The target is large ribosomal subunit protein bL25 from Clostridiaceae. The site is a face built mainly from β-strands, mixing aromatic, aliphatic and charged side chains, with loops and a helix at its edges.

Target sequence: MTNVAFNISERNESGKVVRRRGEIPCVLYGEHLEKPISAKITRGEVDKLLTCAKSSILSLNLNGTTENCVVKELQKDNYGKVIHIDFQYVNKDENIKLGIPVIYTGQGLLESKRLFLETFLSEVELYGEADKFPENIEFDVSTFNYGDTVLAGDLKLEEGMKLVTNSDVVLAKVDGNNAVEEDTEE

The starting design is a 91-residue minibinder: SLREEFERKIRRIAELLEKLDGNVEVKNVGNDPNGFDPKGEPASYIFRPRDDGDDDNPEVQEIVEKHQKYAYTLEEFDAVIADLEEALRRQ

Modelled complex:
């Protein structure tokens, strides 16, 4: 199976210089490397990368050699602009830790009750085989009421996935103005 | 415990980097499903940019490049600490 390939280059310049030149600094690491590789990637390649699922196994082309990796971490500034990327070299059946987005469904029903979901953590860390990670974890909040919380332990995980994030971590909470109105006589 | 020894050295490195105005952090990148791998020496750590800032102290960058690895022993972190302490004394 051919993975999507991304071209990257080694660098000696600082991440600030790389970004000033319109590229994005990155680091590559893995157990087979003696030390991490400082690299850079073009904005165009990053735009292509952002169309892939977070859990995608990617092919990185560096110095004519292509190896499989995952995006271990993607750093963004306050405006959502990517400023740094961590790539980890992986084998498909290797067990790794990876942050996977949590996607909430049913928020429309909360809004009809004048409630909203306040999110505190957008991802949870899972452990499992590199090629078996889900693209995201969906959680339905349509039946939730004021003050209800979503804990990491409440998530339903696919077979072979282990939750690394502490199960007691609060991911989201239902809040809103209707709780105040429900407490008052109408 | 080995975990506590690593954490203590990581805290010391963070303190030194702050005093030197280094814009670098050390991060655990190991794949232990239960968090830190307490049986592992060397332990998987890297030095990487802190936040979106990269106002680098040249001495800090030189020390990081000299010691940059994917896996560290306690002794190797002591060598990093020694170089950072020397850099601080030279200021």

All structures and binding outcomes here are computed, and none has been measured. Each variant is made from the best design so far and compared with it, and mutations are carried forward only where I say so.

The first variant combines N31L and D54S, both in binder loops. N31 hydrogen-bonds to target K72 and the backbone of target K97, and rests against target I96. D54 contacts target K16 and forms a salt bridge with target R19. With these mutations, the binder is expected to bind less tightly. The leucine only grazes target K97 and the serine makes no lasting contact. Lost polar interactions are the likely cost, though either mutation could be responsible.

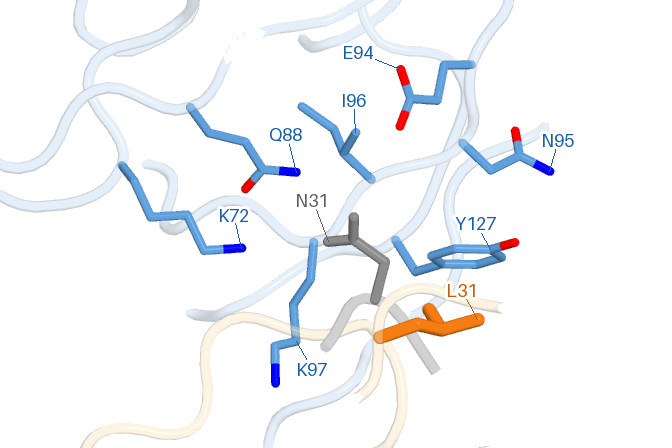
N31L near target K72, I96 and K97, with the old side chain gray, the new one orange and target residues blue. The close-ups each come from a single predicted structure, whose polar contacts are dashed; the description keeps to bonds found in a majority of the models.

Next come K27Y and P33I. K27, on the binder's first strand, forms a salt bridge with target E73, while loop residue P33 lies against target Y127 and K162. In this variant, the binder's predicted hold is weaker. Isoleucine keeps the proline's partners, but tyrosine offers target E73 only a hydrogen bond. Elsewhere, binder N31 loses its bond to target K72 and binder Y70 gains a backbone hydrogen bond with target E34. Giving up the charge pair may matter, but the mutations are not separated.

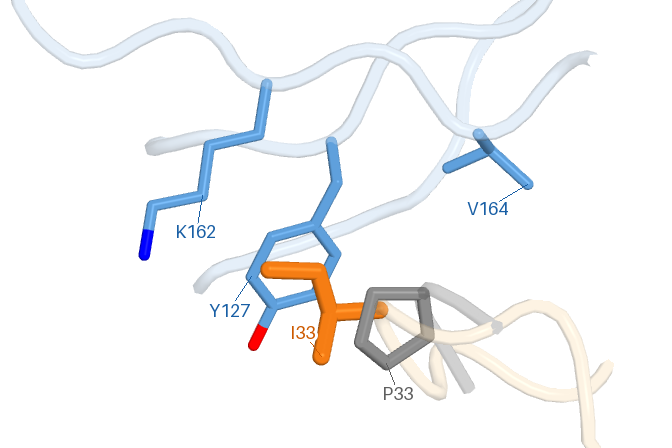
P33I beside target Y127, K162 and V164.

P42K changes a binder loop proline that has no persistent contact with the target. The binder carrying it is predicted to outperform the starting design, so P42K is kept. The lysine makes no persistent contact either, although the backbones of binder Y70 and target E34 now hydrogen-bond. Any benefit is presumably indirect, perhaps through loop shape or overall charge.

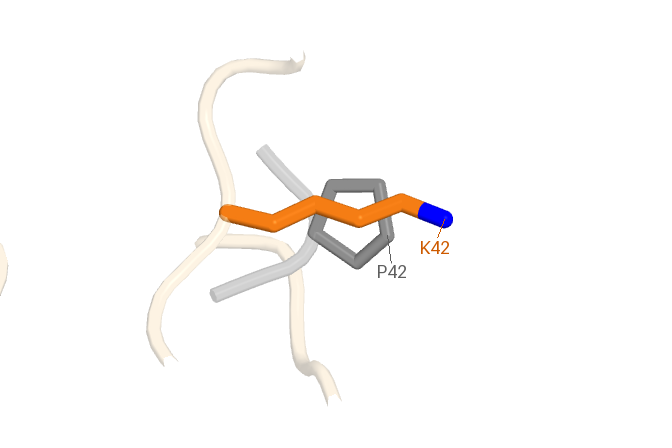
P42K, with no target residue close enough to draw.

R48K alters the binder's second strand, where the arginine forms salt bridges with target E73 and D86. Under this mutation, the computed affinity hardly moves, and R48 stays. Lysine reaches the same acids, hydrogen-bonds to target Q75 and leans on target H84. Either long, positive side chain seems to suit this acidic patch.

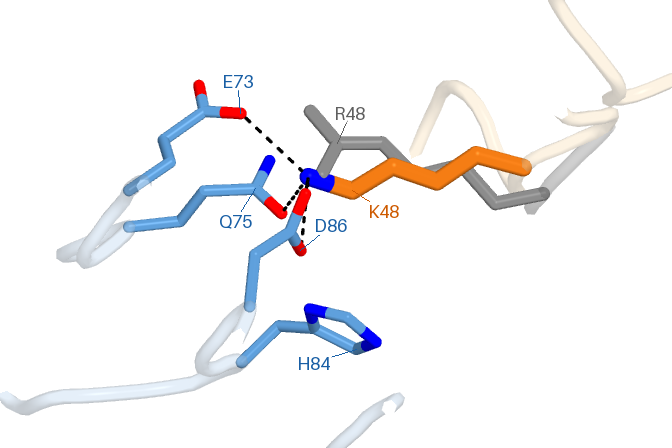
R48K among target E73, Q75, H84 and D86.

P33A removes the binder proline ring that sits against target Y127. Predicted binding is diminished by it. The alanine leaves that tyrosine and only brushes target V164. Proline fits well against aromatic rings and also restrains a loop. Since the earlier isoleucine kept the contact in a variant that still lost, both properties may count.

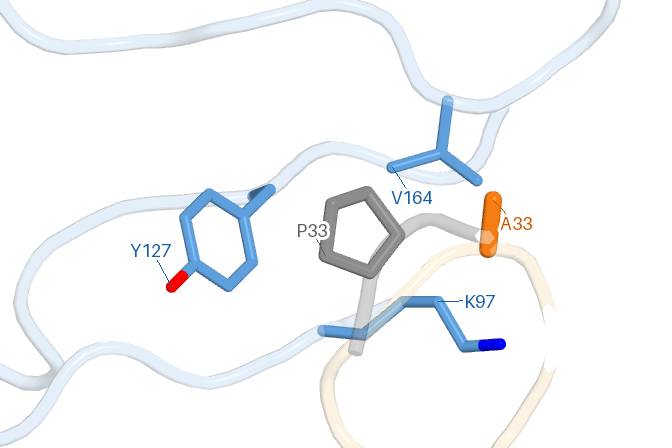
P33A near target K97, Y127 and V164.

V29W enlarges a binder loop valine that rests on target Y29. Carrying it, the design is predicted to be a weaker binder than the best so far. Tryptophan spreads across target Y29, G30 and Q88, its backbone bonds to target K72, and some contacts appear elsewhere. However, binder N31 loses its bond to the target K97 backbone, and binder Y70 loses its contact with target E31 and its backbone bond with target E34. The large ring probably gains its surface by displacing useful neighbours.

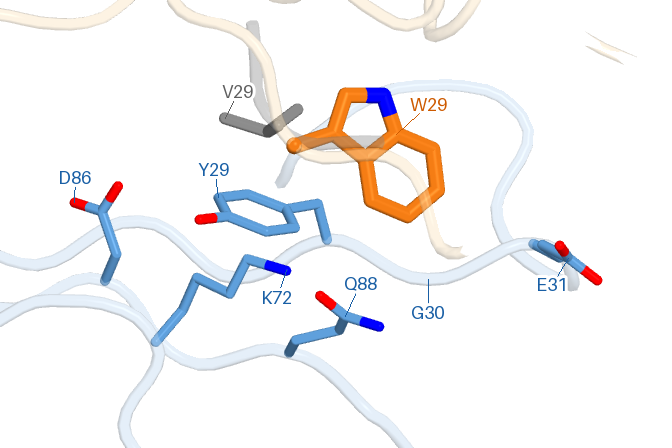
V29W beside target Y29, G30, K72 and Q88.

N31K and P49V come together. In the best design so far, binder N31 hydrogen-bonds to target Q88 and the target K97 backbone and touches target I96. P49, on the second strand, has no stable contact. With this pair, the binder is expected to bind more tightly, and both mutations join P42K.

The lysine lies along target Q88, E94 and I96, forms a salt bridge with that glutamate and hydrogen-bonds to the target Y89 backbone, while its own backbone pairs with that of target K97. Binder I46 also picks up target P36, and binder R48 bonds to target Q75 and H84. V49 makes no stable contact, so the lysine is the more obvious explanation, but an indirect contribution from a strand-friendly valine is possible.

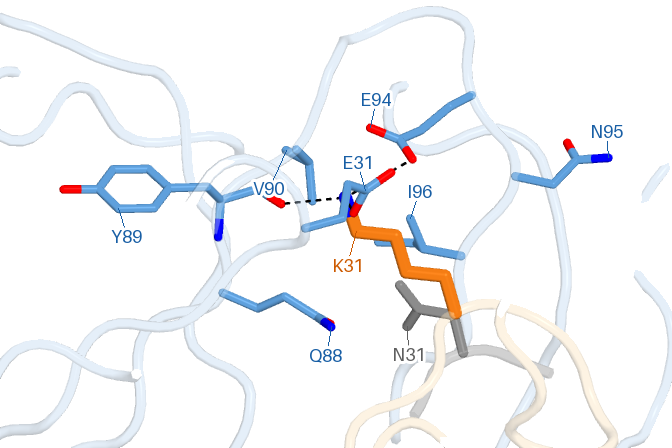
N31K among target Q88, Y89, E94 and I96.

K31R keeps the positive charge of the binder lysine that links target E94 with the target Y89 and K97 backbones. In this variant, the modelled hold on the target is weaker. Arginine forms salt bridges with target E31 and E94 and still touches target I96, but the backbone hydrogen bonds disappear. Charge alone appears insufficient, and lysine's compact tip may fit better than arginine's broad, flat one.

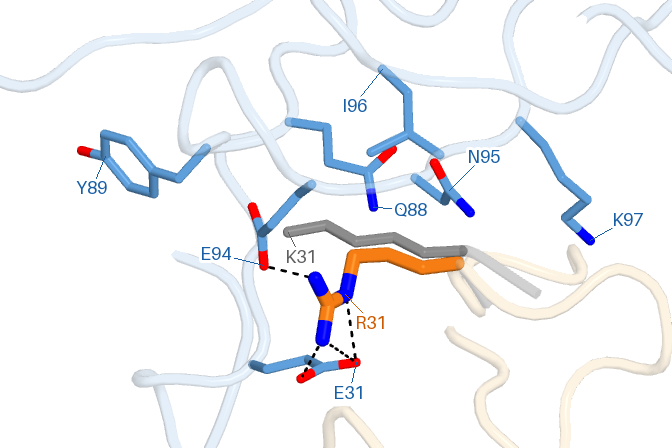
K31R near target E31, Y89, E94 and K97.

I46P and R48Y both change the binder's second strand. I46 lies against target Y29 and P36, and R48 engages target E73, Q75, H84 and D86. This variant is predicted to underperform the best design so far by a wide margin. The proline has no lasting contact, and the tyrosine bonds to target Q75 and touches target D86 without replacing the salt bridges. Proline also lacks the backbone NH used in strand pairing. Lost packing, lost charge and a disturbed strand could all contribute.

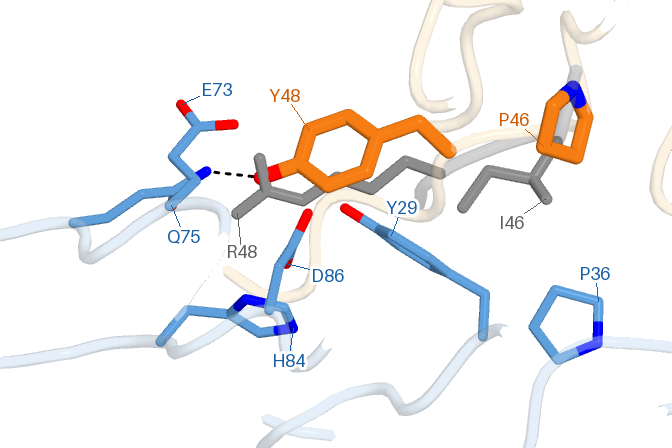
R48Y and I46P with target Y29, P36, E73, Q75, H84 and D86.

K31G removes the binder side chain that runs along target Q88, E94 and I96. Under this mutation, the predicted affinity moves downward. Glycine makes only glancing contact with target K97 and Y127, and binder V29 loses a backbone hydrogen bond to target Q88. This suggests that the lysine also helps seat the surrounding loop.

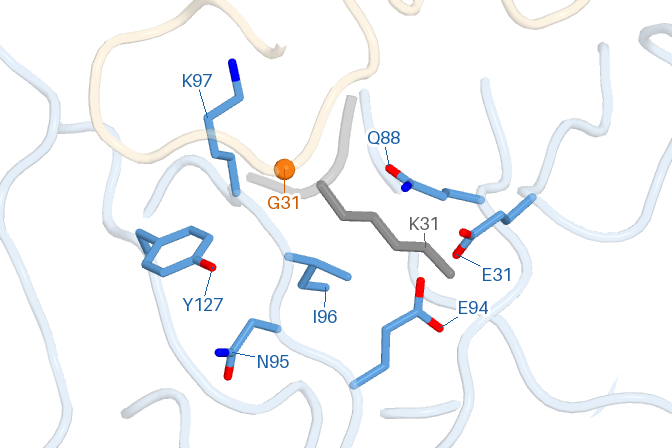
K31G near target Q88, E94, I96, K97 and Y127.

K31E reverses the charge of the binder residue paired with target E94. Computed binding is greatly diminished. The glutamate still touches target I96, but its negative charge sits close to target E31 and E94, making repulsion a likely cause. Farther away, hydrogen bonds from binder R48 to target H84 and from the binder D51 backbone to target R19 are lost.

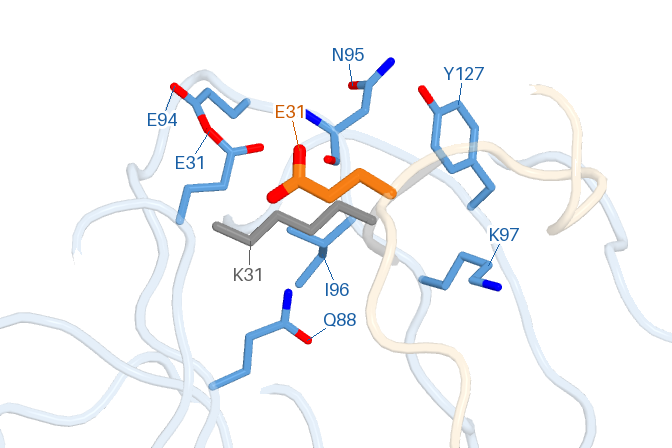
K31E beside target E31, E94 and I96.

The next pair is K27R and K31Y. Binder K27 now forms salt bridges with target E73 and D86, and binder K31 with target E94. Carrying both mutations, the design is expected to be a weaker binder. Arginine preserves the charge pairs at position 27. Tyrosine covers a broad patch and even bonds to the target Y89 backbone, but lacks the salt bridge to target E94 and the backbone pairing with target K97. Those losses are a plausible explanation, although K27R is not tested alone.

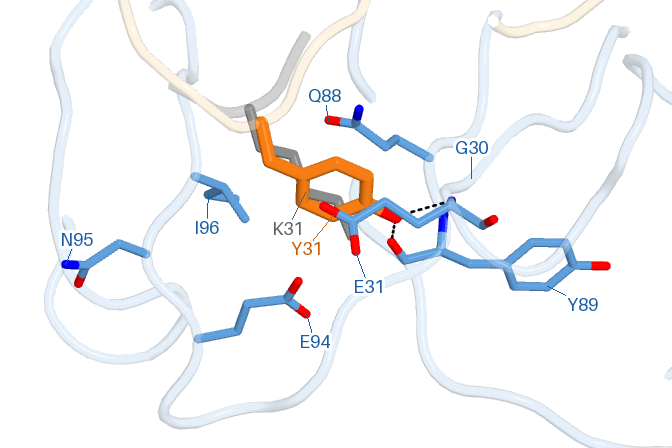
K31Y among target G30, E31, Q88, Y89, E94 and I96.

K31D puts a short acid in place of the binder lysine that reaches target Y89 and E94. With it, the binder is expected to bind less tightly. Aspartate sits near the like charge of target E94, and binder N28, V29 and R48 lose hydrogen bonds. It does find a salt bridge with target K72 and bonds to target Q88 and the target K97 backbone, which may explain why it costs less than glutamate.

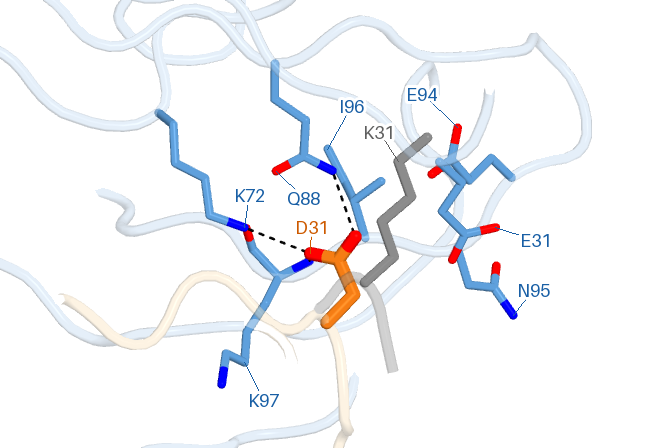
K31D near target K72, Q88, E94 and K97.

N34E changes a binder loop asparagine with no regular partner on the target. In this variant, the predicted hold is stronger, and N34E is carried forward. The glutamate has no regular partner either, so the contacts do not explain the gain.

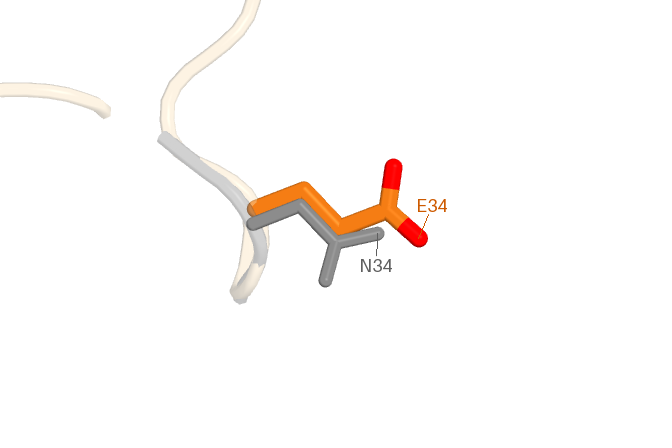
N34E, with no target residue near enough to show.

K31V puts a short, branched side chain where the binder lysine spans target Q88, Y89, E94, I96 and K97. The variant is predicted to fall far short of the best design so far. Valine retains only target I96. Binder D52 also loses its bond to target Q75, while binder D54 settles against target K16. Valine cannot replace the lysine's polar interactions, and its branching near the backbone may strain the loop in a way that glycine does not.

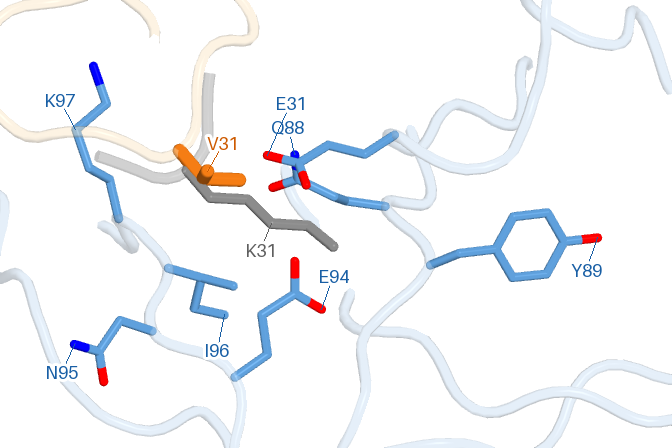
K31V beside target Q88, Y89, E94, I96 and K97.

D32G changes a binder loop residue that hydrogen-bonds to target K97 through its backbone. Under this mutation, the modelled affinity drops. The bond is gone, and glycine only skims target K97 and Y127. Glycine has the backbone atoms needed for that bond, so added flexibility may be letting the loop slip out of position.

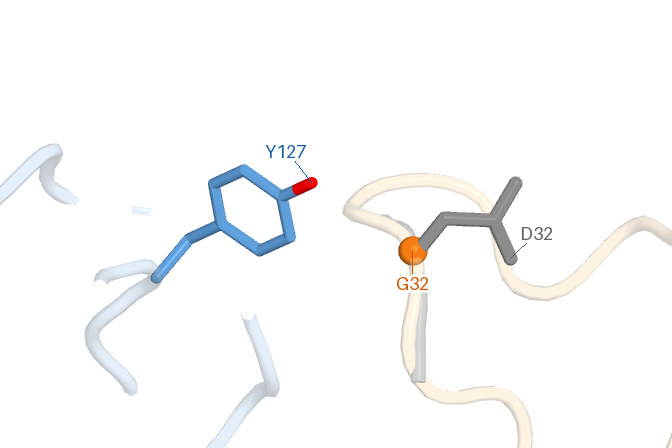
D32G near target Y127.

Q68M replaces a binder loop glutamine that rests against target P36. Predicted binding is reduced by it. Methionine touches target K35 as well as P36, and the binder G30 backbone gains a bond to target K97, but binder R48 loses its hydrogen bonds to target Q75 and H84. That distant loss may outweigh the gains, since the local contacts do not account for the result.

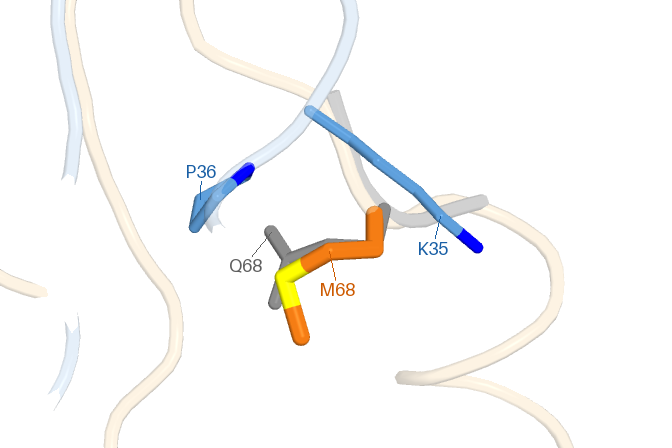
Q68M beside target K35 and P36.

The best design overall is the N34E variant, which carries N31K, N34E, P42K and P49V. It is predicted to bind far better than the start, and its interface is modelled with confidence.

Final sequence: SLREEFERKIRRIAELLEKLDGNVEVKNVGKDPEGFDPKGEKASYIFRVRDDGDDDNPEVQEIVEKHQKYAYTLEEFDAVIADLEEALRRQ

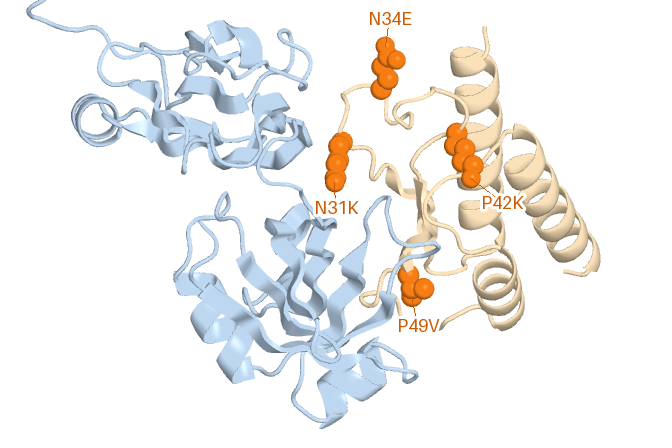
The whole final complex, with the target pale blue, the binder pale orange and side chains that differ from the start as orange spheres.

For this target, the predictions most clearly favor lysine at binder position 31. Its chain lies along target Q88 and I96, its tip meets target E94 and the target Y89 backbone, and its backbone pairs with target K97. They also favor long, positive side chains at binder positions 27 and 48, facing the acidic patch of target E73 and D86, with lysine and arginine about equal at 48.

Around these charges, the favored design keeps binder V29, I46 and Y70 against target Y29, binder P33 against target Y127 and binder Q68 against target P36, with binder D32 holding a backbone bond to target K97. Binder K42 and E34 are favored despite having no steady contacts, while the contribution of binder V49 remains unresolved.

The predictions argue most strongly against glutamate or valine at binder position 31 and against combining proline at 46 with tyrosine at 48. They also disfavor glycine at 31 or 32, alanine at 33, and mutations such as V29W and Q68M that add local contact while hydrogen bonds are lost elsewhere.